# Side-chain swaps in a minibinder against the flagellar protein FliS

The starting design is a 63-residue minibinder with three helices, modelled against the flagellar protein FliS from Eubacteriales.

Target sequence: MNKEAIQFFTARITQASRSELVVILYEMTLTSIEEAERSYMENDLNNFDKELKAAQRNVCELMSALDYRYKISYDLLSLYLYTNKNIITAIVRQNPITLQKAKAVLKKLLAGFEEVSKADTSGPMMRNAQQLYAGLTYSRGSLNETFIDSSNKSRGFIA

Starting binder: MSERVRRNIRALAEELMKDPDSVDEDSERFRDFRAALADIVSQPGKGDPPPERGLRLLEESAR

Co-folded model of the target and the binder:
Amino acid sequence: MNKEAIQFFTARITQASRSELVVILYEMTLTSIEEAERSYMENDLNNFDKELKAAQRNVCELMSALDYRYKISYDLLSLYLYTNKNIITAIVRQNPITLQKAKAVLKKLLAGFEEVSKADTSGPMMRNAQQLYAGLTYSRGSLNETFIDSSNKSRGFIA
Amino acid sequence: MSERVRRNIRALAEELMKDPDSVDEDSERFRDFRAALADIVSQPGKGDPPPERGLRLLEESAR
């Protein structure tokens, strides 16, 4: 996935509600599959493989996020397993033929979740981190504590 | 969830794996599917994808 796409998805993830995160994962998966198809046409089999493995990881994340208290999650699992099978088949065969099946399923699932996300009024999931920082920062007696909590998080990113 | 709605969602999933291009997004089956999706995203649960996982997936794609 190129730098412009990564910047685009990064900005969207940081502002995403719960339902929008699912939509974004579908879009990232479709983008990786389409990049793999393009790479195949250019005889770049290394990037074909790399992009399909990225798509496979995204589908695995979608599967790991399922909540089996809801019966629809079993139907979604079947669809994700089918999608993953078609991606894996393309990797193993070094041939994009099965990717059309994977994309077609993902596009219909995306259409379903896009409508759901438009009705979702919940705010960004990462807002808790921003609200936590704002609360700690305003109470400057705890700026050292803010730096401790932010430093633990920031040391992961600063180092 | 009613027995009819459950059958519609299962039939939709089967049709998607067989002939996804024939699936009508305005159909009753697709509407039942979307209503069930709305139920799972409206409730917090352990299955919600965390934003940090999405950022990690992007980072791995950048290499």
């Amino acid at each position: 996935m190129n730098k412009e796409a990564i910047q685009f998805f990064t900005a969207r993830i940081t502002q995403a509600s719960r339902s929008e995160l699912v939509v974004i994962l579908y879009e990232m998966t479709l983008t990786s599959i389409e990049e793999a198809e393009r790479s195949y046409m250019e005889n770049d089999l290394n990037n074909f493989d790399k992009e399909l493995k990225a798509a496979q990881r995204n589908v695995c994340e979608l599967m790991s996020a399922l909540d089996y208290r809801y019966k629809i999650s079993y139907d979604l699992l079947s669809l994700y397993l089918y999608t993953n099978k078609n991606i894996i088949t393309a990797i193993v065969r070094q041939n994009p033929i099965t990717l059309q099946k994977a994309k077609a399923v993902l596009k219909k699932l995306l259409a379903g979740f896009e409508e759901v996300s438009k009705a979702d009024t919940s705010g960004p999931m990462m807002r808790n981190a921003q609200q936590l920082y704002a609360g700690l920062t305003y109470s400057r007696g705890s700026l050292n504590e803010t730096f401790i909590d932010s430093s633990n998080k920031s040391r992961g990113f600063i180092a | 969830m009613s027995e009819r709605v459950r059958r519609n969602i299962r039939a939709l999933a089967e049709e998607l794996m067989k002939d996804p291009d024939s699936v009508d997004e305005d159909s009753e089956r697709f509407r039942d599917f979307r209503a069930a999706l709305a139920d799972i995203v409206s409730q917090p649960g352990k299955g919600d994808p965390p934003p940090e996982r999405g950022l990690r997936l992007l980072e791995e794609s950048a290499r």

Binder helix 1 lies against target I72, D75, L79 and Y82, while helix 2 sets F33 and L37 on a largely nonpolar surface around target L76 and G112. The following loop places binder P49 among target L21, V22 and L25, and helix 3 reaches target F9, I13 and M28. Binder E25, D48, R53 and E60 form salt bridges with target K108, R18, E61 and R57, respectively.

All structures and all changes in binding described here are computed, not measured. Each variant is built from the best design so far, called the reference, and compared with it. Swaps always refer to binder positions.

## A13→R/F30→L/G47→E/P51→A

This variant is predicted to weaken binding greatly. In the reference, binder A13 touches target L79, F30 lies on target K108 and G112, and P51 meets target L21, M125 and M126. Loop residue G47 only grazes the target. The swaps add charges and shrink nonpolar side chains, but the variant has no reliable pose and the blame cannot be divided.

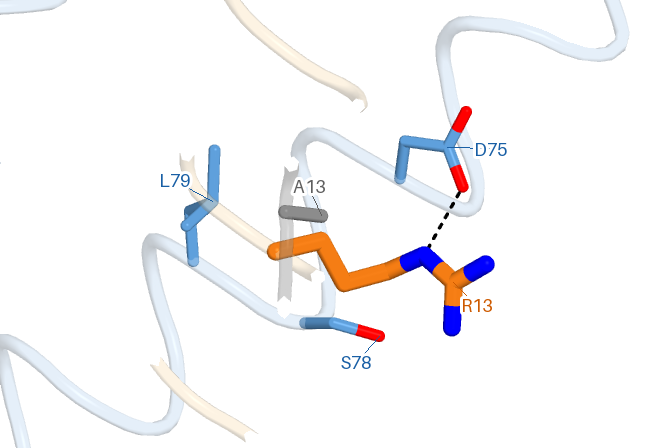
A13→R near target D75, S78 and L79, with the old side chain gray, the new one orange and target residues blue. The close-ups each come from a single predicted structure, whose polar contacts are dashed; only those that persist from model to model count as bonds in the text.

## L16→Q

Computed binding goes down sharply with L16→Q alone. The leucine, in helix 1, rests on target L79 and K108, and the glutamine variant cannot be placed with confidence. A polar amide is probably a poor partner for a leucine and the hydrocarbon stem of a lysine.

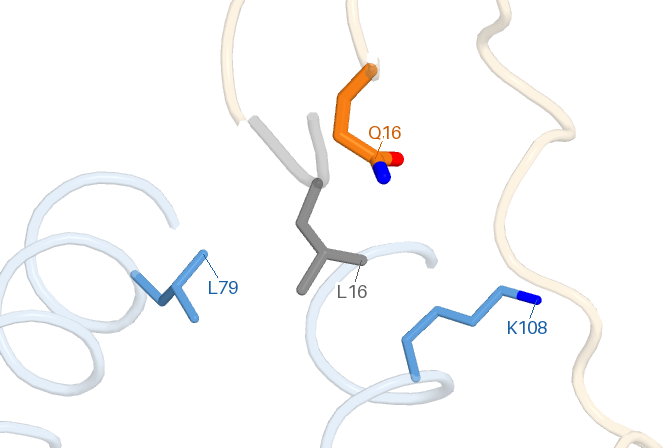
L16→Q beside target L79 and K108, with the variant laid onto the reference pose.

## A13→I/D48→Y

Together, these swaps are expected to enhance affinity. In helix 1, isoleucine keeps the alanine's contact with target L79 and extends to target D75. In the loop, tyrosine gives up the salt bridge with target R18 but still lies against that arginine and also reaches target M125. Broader packing may outweigh the lost charge pair, though neither swap is tested alone. Both enter the reference.

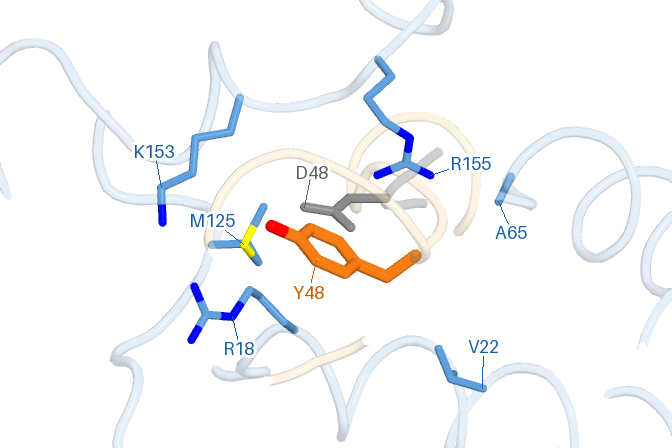
D48→Y among target R18, V22, A65 and M125.

## M17→G

M17→G is predicted to strengthen binding and is carried forward. The methionine in helix 1 packs against target S78 and Y82, and its backbone hydrogen-bonds to that tyrosine. Glycine hardly reaches the target, while binder D39 gains a backbone hydrogen bond with target Y70. Removing bulk may let the binder settle differently, but the local contacts do not explain the gain.

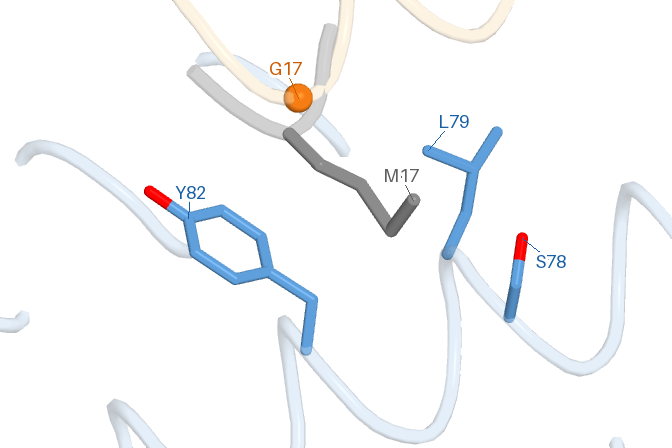
M17→G next to target S78, L79 and Y82.

## S42→L

This swap is expected to reduce affinity. Just past helix 2, leucine keeps the serine's backbone hydrogen bond with target R18 and adds packing on target V116 and D120. However, binder V41 and P44 lose their contacts with target R18, and binder D39 loses its bond with target Y70. The larger side chain seems to unsettle its neighbours, so the reference keeps serine.

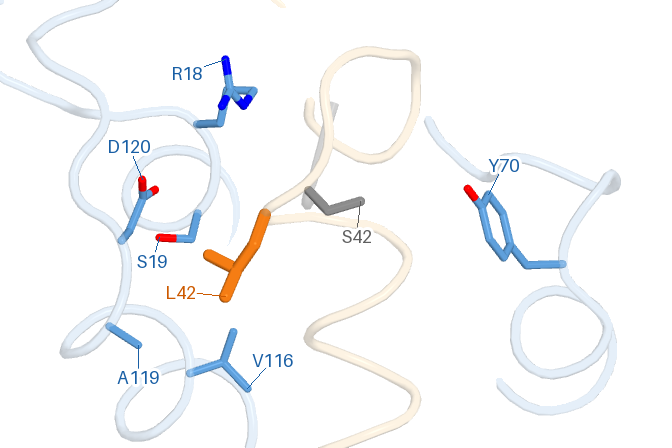
S42→L near target R18, V116 and D120.

## L55→R/S61→R

With these arginines in helix 3, computed binding goes down steeply. Binder L55 normally packs on target T10, I13 and M126, whereas S61 only brushes the surface near target I6 and A54. Replacing the leucine may cost a nonpolar anchor, but no dependable pose emerges to show what either arginine does.

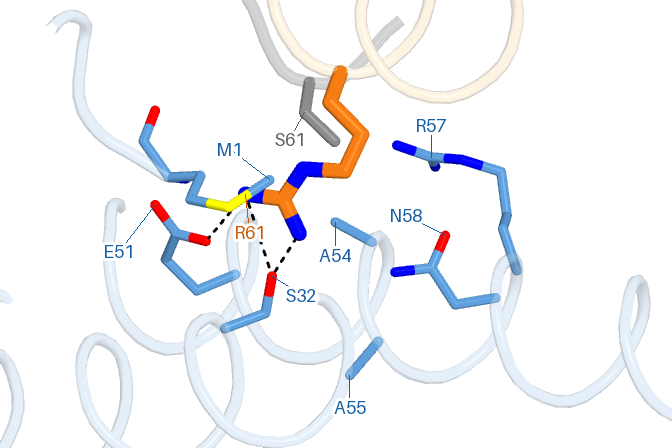
S61→R near target S32, E51, A54 and R57.

## F33→L

F33→L leaves predicted binding about the same. The phenylalanine in helix 2 contacts target I72 and L109, while leucine barely reaches I72. Binder I40 meanwhile shifts from target I72 to F113, which may compensate. The ring appears dispensable, although the reference retains it.

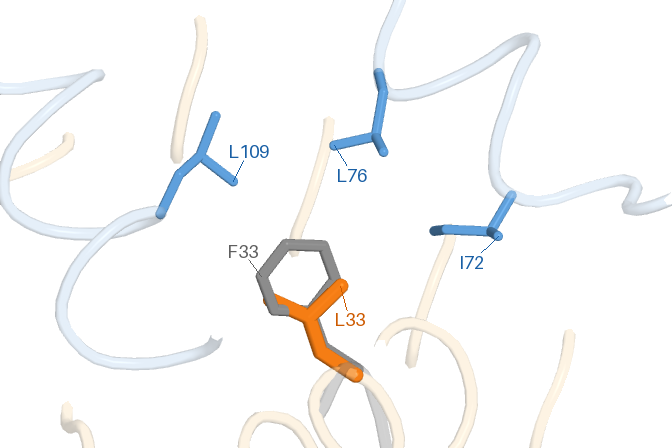
F33→L facing target I72, L76 and L109.

## I40→L/G54→L/L55→R/S61→R

This combination is predicted to strengthen binding, and all its swaps join the reference. In helix 2, L40 keeps the contacts with target Y70 and I72 and adds target D67. In helix 3, L54 fills space that glycine left open, against target I13, L21, I24 and L25. Binder R55 retains only target I13 of the leucine's partners. Binder R61 packs on target I6 and A54, hydrogen-bonds to target S32 and forms a salt bridge with target E51.

The same arginines fare badly on their own, so the difference lies with L40, L54 or both. One plausible reading is that L54 anchors helix 3, allowing R61 to reach its polar partners.

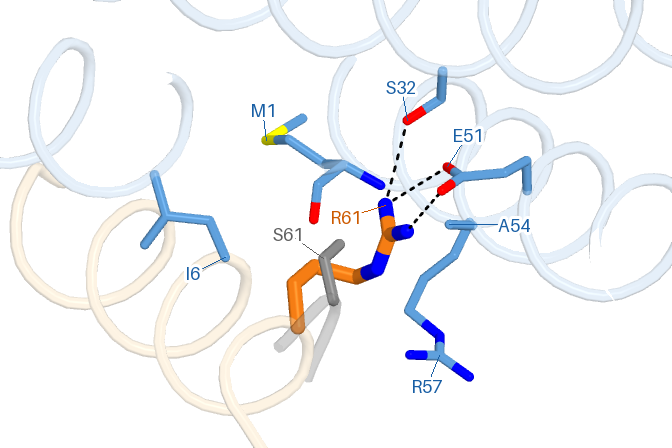
S61→R among target I6, S32, E51 and A54.

## L16→E/L54→F

The pair is expected to reduce affinity severely, and no trustworthy pose is found. Glutamate puts a charge against target L79, where even neutral glutamine is unfavorable. Phenylalanine may also crowd the pocket formed by target I13, L21, I24 and L25. Because the change at binder position 16 could suffice, the ring's own effect remains unknown.

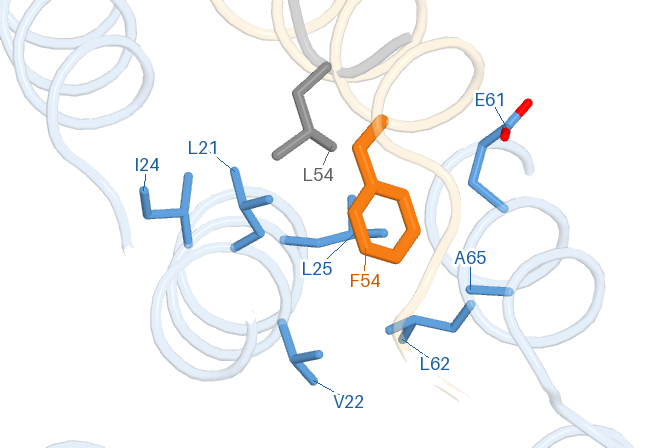
L54→F near target L21, I24 and L25, with the variant laid onto the reference pose.

## V23→F/Y48→D

Computed binding goes far down with these loop swaps. Binder V23 packs on target K108 and makes a backbone hydrogen bond with it. Binder Y48 now lies on target R18 and L21 and bonds backbone to backbone with target A65. The variant's placement is uncertain. Since the starting design accommodates D48, the cause could be the bulk at position 23, the loss of tyrosine in this newer setting, or both.

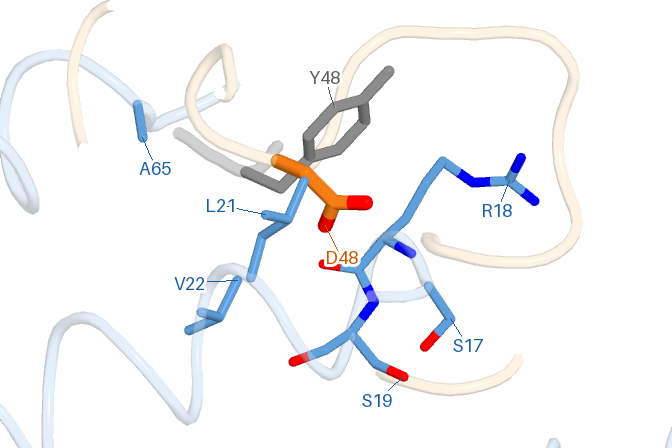
Y48→D near target R18, L21 and A65, with the variant laid onto the reference pose.

## P49→W/R61→G

This variant is predicted to weaken binding markedly. Tryptophan keeps the proline's contacts with target L21, V22, L25 and A65 and adds target E61 and L62, but it removes a ring that stiffens the loop. Glycine abandons the arginine's bonds to target S32 and E51 and is a poor helix former. Binder L40 and K46 also lose target D67. Either swap could account for the drop.

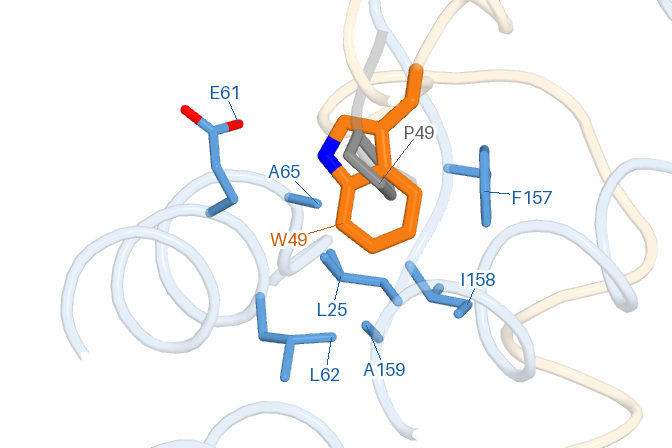
P49→W beside target L25, E61, L62 and A65.

## V41→L

Affinity is expected to stay roughly level with V41→L. At the end of helix 2, leucine preserves the backbone hydrogen bond with target R18 and the packing on target S19, and also reaches target F113. There seems to be room for the longer side chain but little reward, and valine stays.

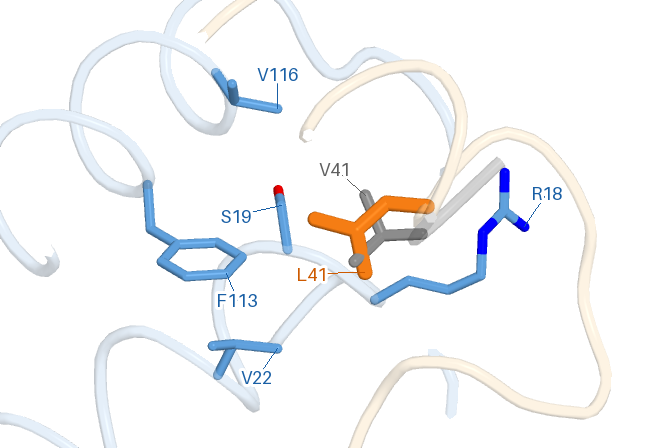
V41→L among target R18, S19 and F113.

## E60→K

Reversing this charge in helix 3 is predicted to weaken binding. By now the glutamate only skims target R57, and lysine finds no lasting partner. Binder V41 and S42 also lose their backbone bonds with target R18. Trading attraction to target R57 for repulsion is a possible cause, even without close contact.

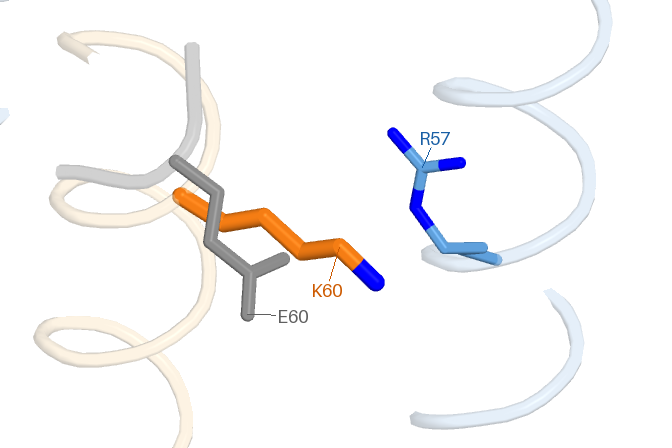
E60→K near target R57.

## V23→Y/A35→Y/Y48→M/L58→W

These swaps are expected to reduce affinity greatly and leave the pose unresolved. Binder A35 has no steady target contact, but V23 and Y48 hold the loops against target K108 and R18. Binder L58, in helix 3, fits among target I6, F9, T10 and M28, where tryptophan may be too large. An aromatic residue at position 23 again accompanies a loss, but again position 48 changes too.

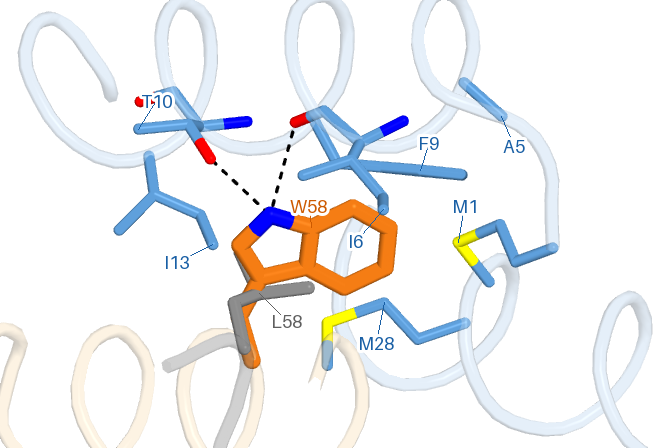
L58→W among target I6, F9, T10 and M28.

## R6→W/R53→K

Computed binding is essentially unchanged, and neither swap is kept. In helix 1, tryptophan removes a positive charge close to target K71 and packs on target K71 and I72. In helix 3, lysine preserves the arginine's salt bridge with target E61. Binder L57 loses target M28, so small gains and losses may cancel.

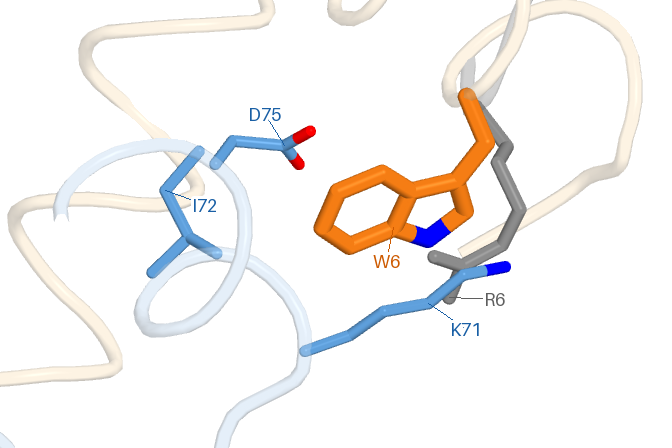
R6→W beside target K71, I72 and D75.

## D21→E/D39→H

This pair is predicted to leave binding much as it is. The longer glutamate in the first loop reaches target A104, which aspartate only grazes. In helix 2, histidine lies on target Y70 just as aspartate does. Both positions appear tolerant, and the reference stands.

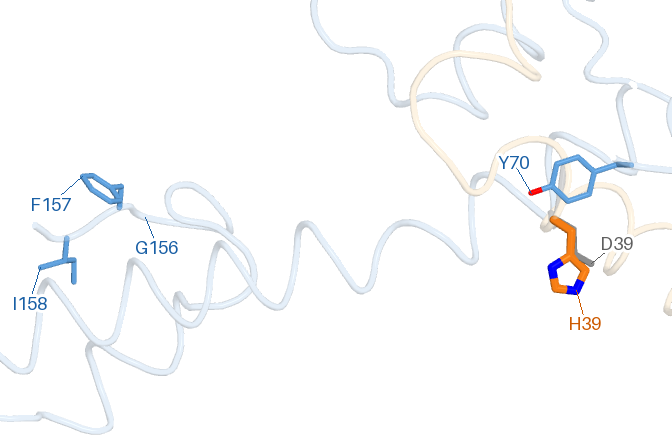
D39→H next to target Y70.

## L16→A/L37→K/D39→E/R61→H

Computed binding goes down heavily, and the binder shifts on the target. A16 touches target Y82 instead of L79 and K108. K37 leaves the leucine's site on target L76, G112 and F113 for target L77 and L81, and E39 loses target Y70. H61 hydrogen-bonds to target E51, but the salt bridge is gone. Shrinking one nonpolar anchor and charging another plausibly drives the shift, though no swap is isolated.

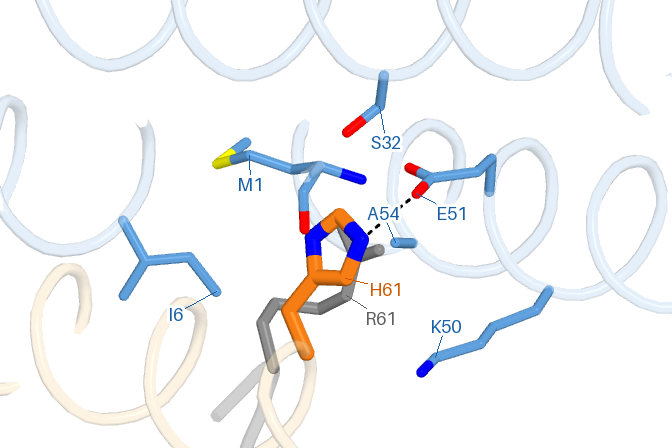
R61→H near target M1, K50, E51 and A54.

## The resulting design

The best design carries A13→I/M17→G/I40→L/D48→Y/G54→L/L55→R/S61→R. It is predicted to bind far more strongly than the start, with a confidently modelled interface.

Final binder: MSERVRRNIRALIEELGKDPDSVDEDSERFRDFRAALADLVSQPGKGYPPPERLRRLLEERAR

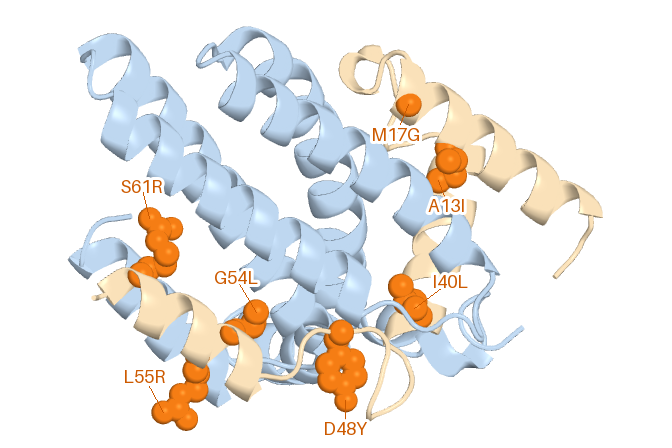
The final complex, with the target pale blue, the binder pale orange and side chains that differ from the start as orange spheres.

## What FliS wants from a binder

The predictions favor nonpolar anchors along all three helices. Binder L16, on target L79 and K108, has the most direct support. The modelled interface also rests on binder L37 against target L76 and F113, P49 against target L21 and V22, and L54 and L58 against the surface lined by target F9, I24, L25 and M28. Binder I13, L40, Y48 and L54 belong to favorable combinations, without individual proof.

Around these anchors, the predictions favor glycine at binder position 17, serine at 42 and glutamate at 60. A positive residue at 53 pairs with target E61. Arginine at 61 suits target S32 and E51, but is favored only in the company of L40 and L54. Binder positions 6, 21, 33, 39 and 41 accept the alternatives tried.

The predictions argue against a polar residue at binder position 16, leucine at 42 and lysine at 60. With less certainty, they discourage a charge at 37 and large aromatic rings at 23, 49, 54 and 58. Added contacts are not enough on their own: the favored side chains fill open space while leaving neighbouring interactions largely intact.